Scientist: The target is tellurite resistance protein, from Bacteria, and the binder is an antibody Fv.
Target sequence: MKSLPPNVAAYKRTDIFTKDTTPKGLLAQHRTLEGVWGKIVVLEGHLTYVIDDNDGETLELSPAQFGVVEPQVIHHVSPQNGVKFYVEFYK
Starting VH and VL: VH: EVKLVESEGGLVQPGSSMKFSCTASGFTFSDYLMAWVRQVPGKGLEWVANISLEGTKADYLDSLKSRFIISRDNAKNILYLQMSSLKSEDTATYYCARDNGIDRYEYWGQGTTLTVSS VL: DIVMTQSQKFMSTSVGDRVSVTCKASQNIEYSLAWYQQKPGQSPKALIYSAETRASGVPDRFTGSGSGTDFTLTINNVQSEDLAYFCQQNYNDKATFGGGTKLEIK

Predicted structure:
């Protein structure tokens, strides 16, 4: 999982999602547009973050560990019971 | 309670300028991408512009970008739309809207009407 | 620009009916589609986002379906206040809207 580049800035942010309110688009394999990075921020609980491209990588996200989405990399999330999280987008 | 309140609209002549403001409350304003959407009589809804969390990046409907400027004041929780060289086709109800970061505007103001008439 | 097409501008219906409103995108937008209701004199109200997820407080008589280019809003038990429905994409951060479908309640 790569780090956010130093020269990108947050330009939009989602609402806070729970397991029951997570949009289907995030649960299915998807990607961001060219040049658009994501930061998955967990406020409470845990979120499984799966990078579906390349060698494949699975990460357990928590308040101590945010996720980074590279532009155009196919990924999805699996929220656990009790999770609260949001996504910030950078370009 | 999330609330978005647009400034009062008006009747202006073609070629005039006008500035709308939208006062936000009930949420952390600087956490959200904000937008202006207009509703043209008989033609429906049209996105006008959006502006990033910190106000440093803006996108516009291509036909409007030479005449319209979106801005925000995060200290005052105000979104702005500066409109210049107004044309009769700019006649519309203008809405302030909060983007949900994915695929919708979940909160809208009540709208403010601009009439551009010769 | 991603063009959103609602081919039916008007639909006649009655209170209690089931109605399907369709929306087509000019390119694949995955699940990045929202549905709005608008009543006369009011601002738009979000009903559905991500093609099929109901917004908070929206009754379950509203259901969304579809992905890619073809999307449907199904309204069960039509009410007398159900008037106009718009689809919207925001796949590319430059939102575009369908032209709307107005229900004429008989």
């Amino acid at each position: 999982m790569k780090s956010l580049p130093p020269n990108v800035a947050a330009y939009k942010r989602t609402d806070i999602f729970t397991k029951d309110t997570t949009p289907k688009g995030l649960l299915a394999q998807h990607r961001t547009l060219e040049g658009v990075w994501g930061k998955i921020v967990v406020l409470e609980g845990h979120l499984t973050y799966v990078i579906d491209d390349n060698d494949g990588e699975t990460l357990e996200l928590s308040p101590a560990q945010f996720g980074v989405v590279e532009p155009q990399v196919i990924h999805h999330v699996s929220p656990q019971n009790g999770v609260k999280f949001y996504v910030e987008f950078y370009k | 309670e999330v609330k978005l309140v647009e400034s009062e609209g008006g009747l202006v002549q073609p070629g005039s300028s006008m500035k709308f403001s939208c006062t936000a409350s009930g949420f952390t304003f600087s956490d959200y991408l904000m937008a202006w959407v207009r509703q043209v009589p008989g033609k429906g809804l049209e996105w006008v512009a959006n502006i990033s969390l910190e106000g440093t990046k803006a996108d516009y409907l291509d036909s409007l970008k030479s005449r319209f400027i979106i801005s925000r004041d995060n200290a005052k929780n105000i979104l702005y739309l500066q409109m210049s060289s107004l044309k009769s086709e700019d006649t519309a109800t203008y809405y302030c809207a909060r983007d949900n970061g994915i695929d919708r505007y979940e909160y809208w103001g009540q709208g403010t009407t601009l009439t551009v008439s010769s | 620009d991603i063009v959103m097409t609602q081919s039916q501008k008007f639909m006649s219906t009655s209170v209690g009916d089931r109605v399907s409103v369709t929306c087509k995108a000019s390119q694949n937008i995955e699940y990045s589609l929202a549905w709005y209701q608008q009543k006369p004199g009011q601002s738009p109200k979000a009903l559905i986002y991500s093609a099929e997820t109901r917004a908070s407080g929206v009754p379950d008589r509203f259901t969304g379906s579809g992905s890619g280019t073809d999307f449907t809003l199904t309204i069960n038990n039509v009410q007398s206040e159900d008037l106009a429905y718009f689809c919207q994409q925001n796949y590319n951060d430059k939102a575009t809207f369908g032209g709307g479908t107005k229900l004429e309640i008989k």
Every structure and every effect on binding discussed here is computed, by a model that predicts the complex and scores its interface; none is measured. Residues are numbered sequentially along each chain. The first trial joins VH G101E, in CDR-H3, with VL Y31Q, in CDR-L1. How does it fare?

Colleague: It is a much poorer predicted binder, so the parent sequence stays. VH Gly101 lies lightly against target Lys12, Arg13, Thr14 and Phe89, and VL Tyr31 rests on target Gly25. The variant's placement is too uncertain to read new contacts. Losing the tyrosine's ring may hurt, but the pair can't be separated.

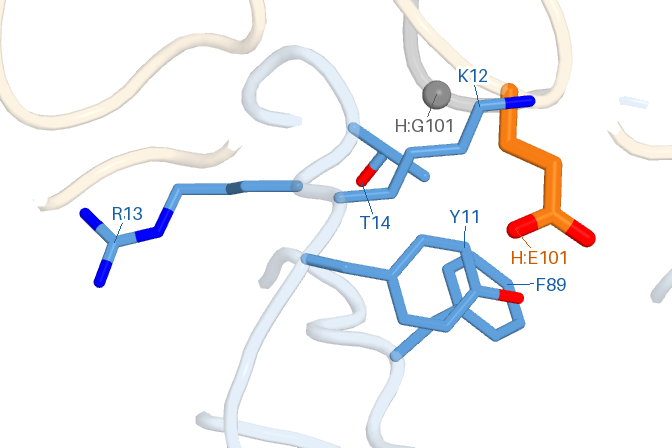
VH G101E with target Tyr11, Lys12, Arg13, Thr14 and Phe89; the old side chain is gray, the new one orange and the target blue. Each close-up shows one of several predicted models, with close polar atoms joined by dashes; the text follows the consensus of the predictions, so the two can differ.

Scientist: Next, VH L33Y/S52N, in CDR-H1 and CDR-H2. What happens?

Colleague: The pair is computed to be strongly unfavorable. In the parent sequence, Leu33 sits against target Tyr11 and Lys12, and Ser52 touches Tyr11. Again the variant has no trustworthy placement. Both newcomers are larger, so crowding is a plausible reason, though not one the contacts can confirm.

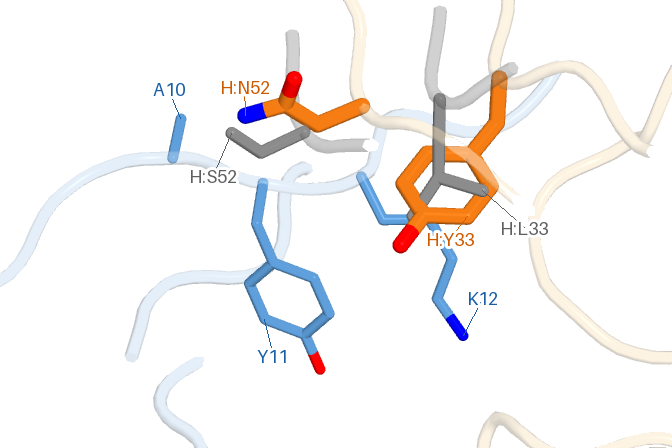
VH L33Y/S52N beside target Ala10, Tyr11 and Lys12.

Scientist: And VH L33T/L53R, with position 53 in CDR-H2?

Colleague: A poorer predicted binder, though not drastically. Thr33 forms an H-bond to the backbone of target Tyr11 and still touches Lys12. Arg53 finds a salt bridge with target Glu88, but Leu53's contacts with Tyr11 and Lys12 disappear, as does its backbone-to-backbone H-bond with Tyr11. The new polar contacts probably don't repay the lost hydrophobic ones.

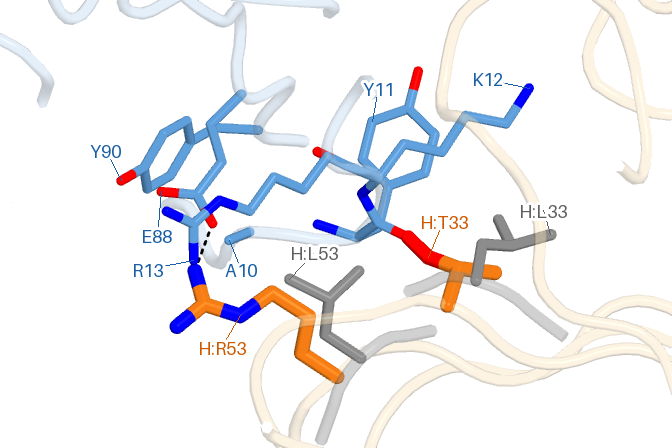
VH L33T/L53R with target Ala10, Tyr11, Lys12, Arg13, Glu88 and Tyr90.

Scientist: What about VH S52K/L53E, both in CDR-H2?

Colleague: Much poorer in the predictions; neither is kept. Ser52 and Leu53 both lean on target Tyr11, and Leu53 also covers Lys12. No reliable new contacts can be described. Glu53 could in principle attract Lys12, yet it gives up leucine's hydrophobic surface, which may matter more.

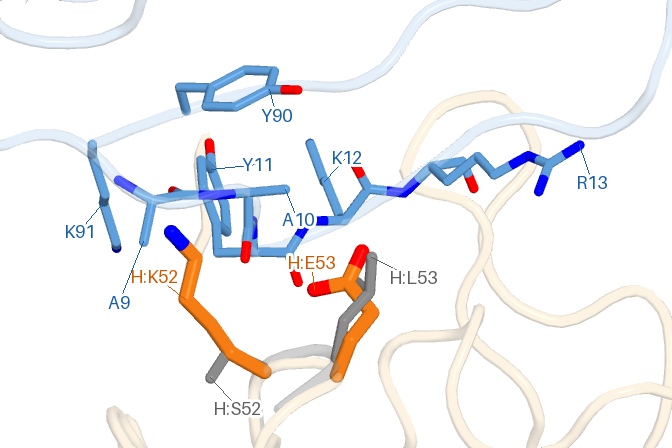
VH S52K/L53E, laid onto the earlier design's pose, with target Ala9, Ala10, Tyr11, Lys12, Arg13, Tyr90 and Lys91.

Scientist: Then VH L53F with VL N92S, the latter in CDR-L3?

Colleague: Predicted binding is about unchanged, so the parent sequence stays. Phe53 keeps leucine's contacts and the backbone H-bond with target Tyr11, and adds Ala10. VL Ser92 grazes target Leu33 just as Asn92 does. Elsewhere, VL Glu30, Tyr31 and Asp93 gain contacts with target His30, Ala28 and Lys91, while VL Tyr49 loses its H-bond to the backbone of Thr21 and its contact with Pro23. These gains and losses may roughly cancel.

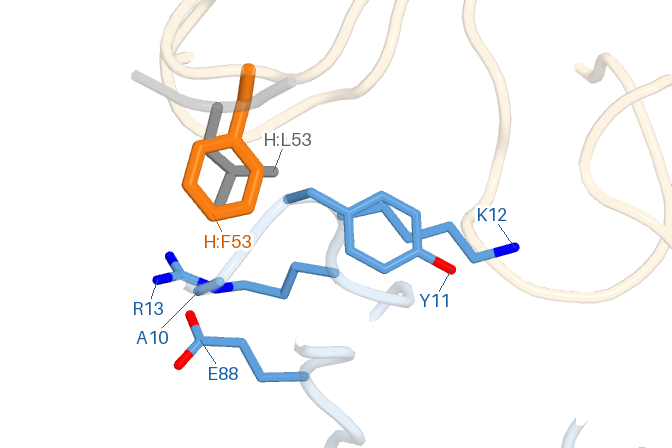
VH L53F with target Ala10, Tyr11, Lys12, Arg13 and Glu88.

Scientist: VH Y32W comes alone, in CDR-H1. Its effect?

Colleague: It is a better predicted binder, and Trp32 joins the parent sequence. Tyr32 only skims target Arg13, Thr14 and Asp15; Trp32 settles firmly against Thr14 and Asp15. The larger aromatic surface likely helps, and here no second replacement clouds the credit.

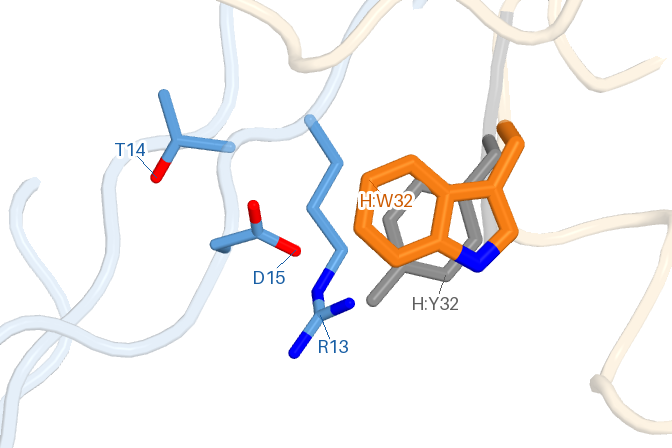
VH Y32W with target Arg13, Thr14 and Asp15.

Scientist: On that parent, VL Y31A in CDR-L1?

Colleague: It is computed to be unfavorable. Tyr31 lies against target Lys24 and Gly25, whereas Ala31 has no steady contact. VL Glu52 also loses touch with Lys24. VH Ile102 gains target Leu26, and VL Asp93 gains Tyr11 and a salt bridge with Lys91, but these don't compensate. The lost aromatic side chain is the likeliest cause.

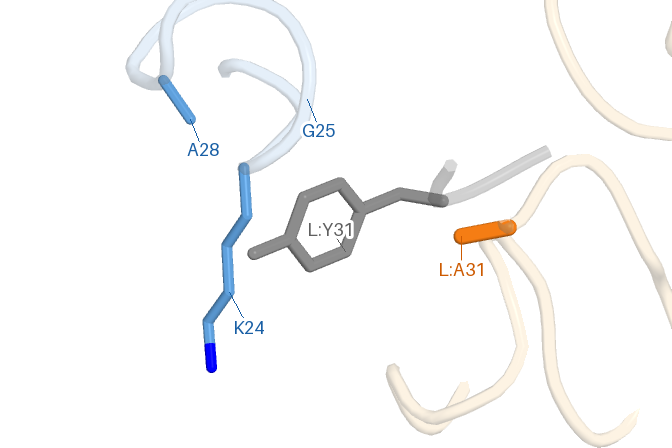
VL Y31A with target Lys24, Gly25 and Ala28.

Scientist: VL E30Y/D93A, in CDR-L1 and CDR-L3?

Colleague: Much poorer, by prediction. Glu30 makes only light contact with target His30 and Arg31, but Asp93 has an H-bond to Tyr11 and a salt bridge with Lys12. Alanine can offer neither, which probably costs binding, although the variant's own placement is unclear and Tyr30 may contribute.

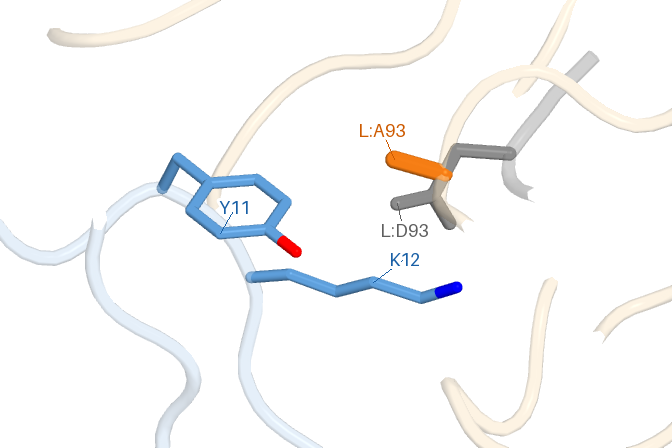
VL D93A with target Tyr11 and Lys12.

Scientist: VL T53N/N92D, in CDR-L2 and CDR-L3?

Colleague: This pair is a better predicted binder, and both replacements are carried forward. Thr53 has no steady contact; Asn53 makes H-bonds to the backbone of target Thr22 and Lys24 and touches Pro23. Asp92 grazes Leu33 as Asn92 did. VL Ser50 also gains an H-bond to the backbone of Lys24, and VH Ile102 reaches Leu26. Asn53's polar side chain looks the likelier source, but the pair isn't split.

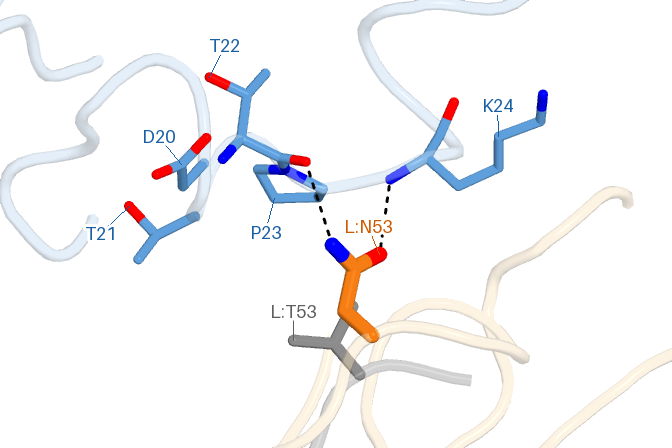
VL T53N with target Asp20, Thr21, Thr22, Pro23 and Lys24.

Scientist: With those in place, VH L33M and VL S50F, in CDR-H1 and CDR-L2?

Colleague: Computed to be highly unfavorable. Met33 keeps the contact with target Lys12. Phe50 touches Pro23, Lys24 and Gly25, but loses serine's H-bonds to the backbone of Lys24 and Gly25. Nearby, VL Asn53 loses both its backbone H-bonds, and VL Tyr31 leaves Ala28. New contacts from VH Ile102 to Phe89 and VL Tyr91 to Leu33 don't offset this. Phenylalanine's bulk may disturb the CDR-L2 contacts.

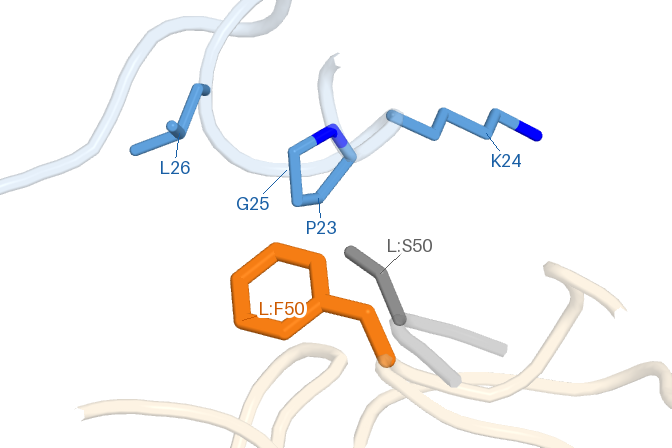
VL S50F with target Pro23, Lys24, Gly25 and Leu26.

Scientist: VL N53H/D92I, returning to CDR-L2 and CDR-L3?

Colleague: A poorer predicted binder. His53 merely brushes target Lys24, without asparagine's H-bonds or its contact with Pro23. Ile92 does gain a firm contact with Leu33, and VL Asp93 a salt bridge with Lys91. However, VL Tyr31 loses Ala28, and Tyr49 loses Thr21 and Pro23. The missing H-bonds are a reasonable explanation, not a proven one.

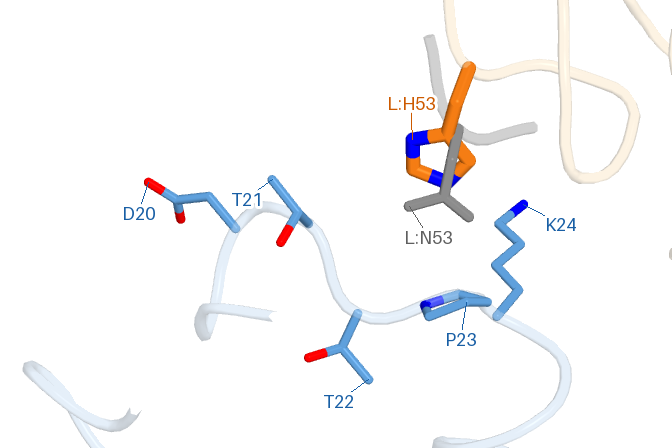
VL N53H with target Asp20, Thr21, Thr22, Pro23 and Lys24.

Scientist: VH K57L/E106P, in CDR-H2 and CDR-H3?

Colleague: The pair is computed to be favorable and enters the parent sequence. Leu57 still lies against target Lys91, as Lys57 did, and position 106 has no steady contact either way. VL Asp93 gains a salt bridge with Lys91, but VH Asn100 and Arg104 lose bonds to Asp15. The contacts alone don't settle the reason; removing a positive charge beside Lys91 may help.

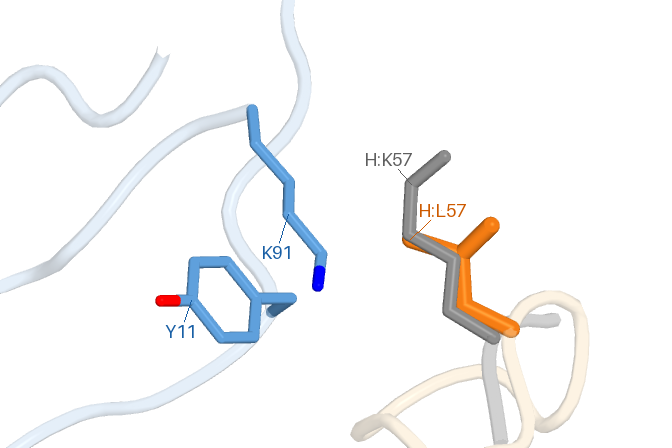
VH K57L with target Tyr11 and Lys91.

Scientist: VH D31E with VL S50M, in CDR-H1 and CDR-L2?

Colleague: Much poorer again in the predictions. Glu31 keeps the salt bridge with target Arg13 but not aspartate's closer packing. Met50 still touches Pro23, yet gives up the H-bonds to the backbone of Lys24 and Gly25. VL Asn53 also loses its H-bond to Thr22. Methionine can't replace serine's hydroxyl, a likely but unisolated cost.

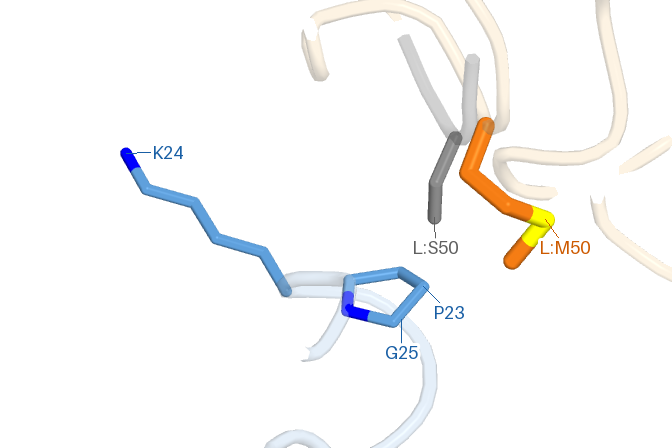
VL S50M with target Pro23, Lys24 and Gly25.

Scientist: VH G101F, alone in CDR-H3?

Colleague: It is a poorer predicted binder. Phe101 gains real contact with target Lys12 and Phe89, where glycine has only a light touch on Lys12 and Arg13. Yet VH Asp31 loses its salt bridge with Arg13, and Asn100 its H-bond to Asp15. The added bulk perhaps displaces those neighbors.

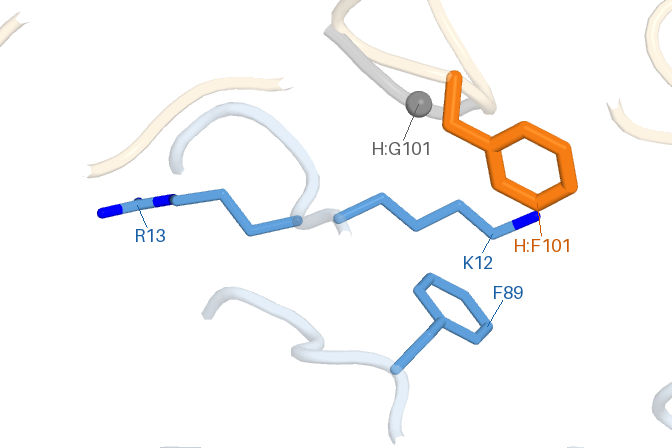
VH G101F with target Lys12, Arg13 and Phe89.

Scientist: VH D103G with VL Y49D, in CDR-H3 and the framework?

Colleague: Strongly unfavorable, as computed. Gly103 removes a negative charge near target Asp15, which should ease repulsion. But Asp49 loses tyrosine's contact with Pro23 and its H-bond to the backbone of Thr21, and VH Ile102 leaves Leu26. A new salt bridge from VL Glu52 to Lys24 isn't enough. Losing Tyr49 is the likelier harm.

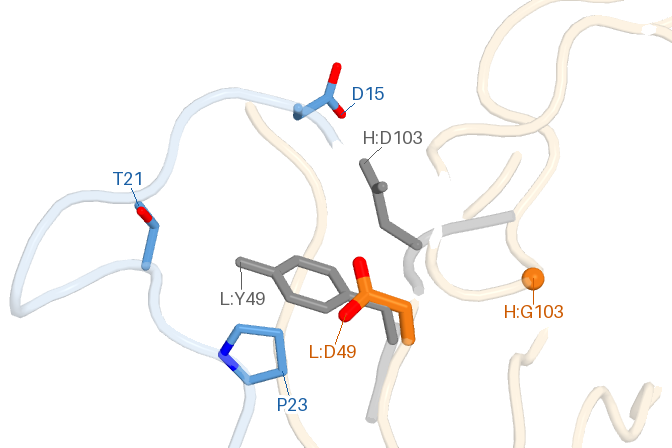
VH D103G and VL Y49D with target Asp15, Thr21 and Pro23.

Scientist: And VH D31G with VL Y91H, in CDR-H1 and CDR-L3?

Colleague: Predicted binding is essentially level, so the parent sequence stands. Gly31 loses the salt bridge with target Arg13, while His91 grazes Leu33 as Tyr91 does. VL Asp93 gains Leu33 but loses its salt bridge with Lys91. The contacts don't explain why so much loss costs so little.

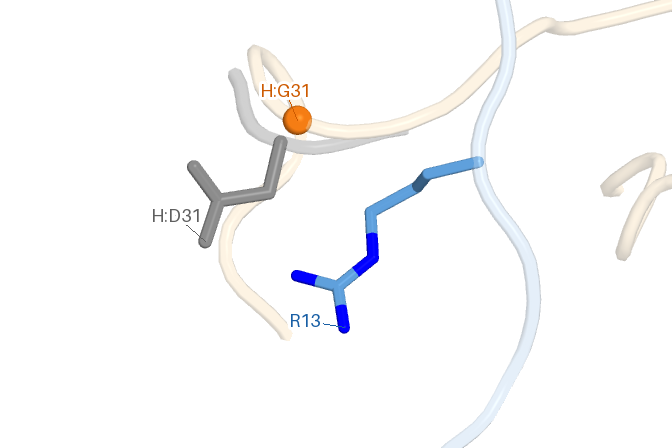
VH D31G with target Arg13.

Scientist: Which design is best overall, then?

Colleague: The one carrying VH Y32W/K57L/E106P and VL T53N/N92D, a far better predicted binder than the start.
Final VH and VL: VH: EVKLVESEGGLVQPGSSMKFSCTASGFTFSDWLMAWVRQVPGKGLEWVANISLEGTLADYLDSLKSRFIISRDNAKNILYLQMSSLKSEDTATYYCARDNGIDRYPYWGQGTTLTVSS VL: DIVMTQSQKFMSTSVGDRVSVTCKASQNIEYSLAWYQQKPGQSPKALIYSAENRASGVPDRFTGSGSGTDFTLTINNVQSEDLAYFCQQNYDDKATFGGGTKLEIK

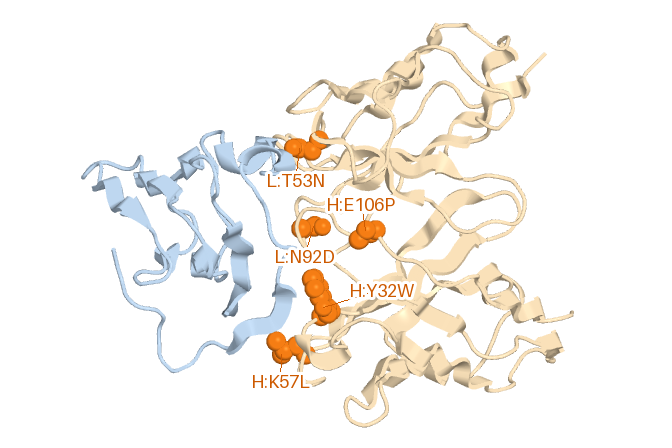
The whole final complex, with the target pale blue, the binder pale orange and the side chains that differ from the start as orange spheres.

Scientist: What does this target want from a binder?

Colleague: Around target Tyr11 and Lys12, the predictions favor leucine at VH 33 and a hydrophobic side chain at VH 53, where Phe matches Leu; charged residues there appear only in losing pairs. Trp at VH 32 suits Thr14 and its neighbors. Near Lys91, Leu at VH 57 is acceptable and perhaps helpful, beside the salt bridge from VH Asp59.

On the light chain, keep Tyr31, and probably Tyr49, for their contacts around Lys24 and Pro23. Small, polar Ser50 and Asn53 seem to suit the exposed backbone from Thr22 to Gly25, while Asp93 answers Tyr11 and the lysines. Avoid bulk at VH 101, and probably at VL 50. The Arg13 salt bridge from VH Asp31 looks less essential than its charge pairing suggests, since D31G came through level, albeit alongside Y91H.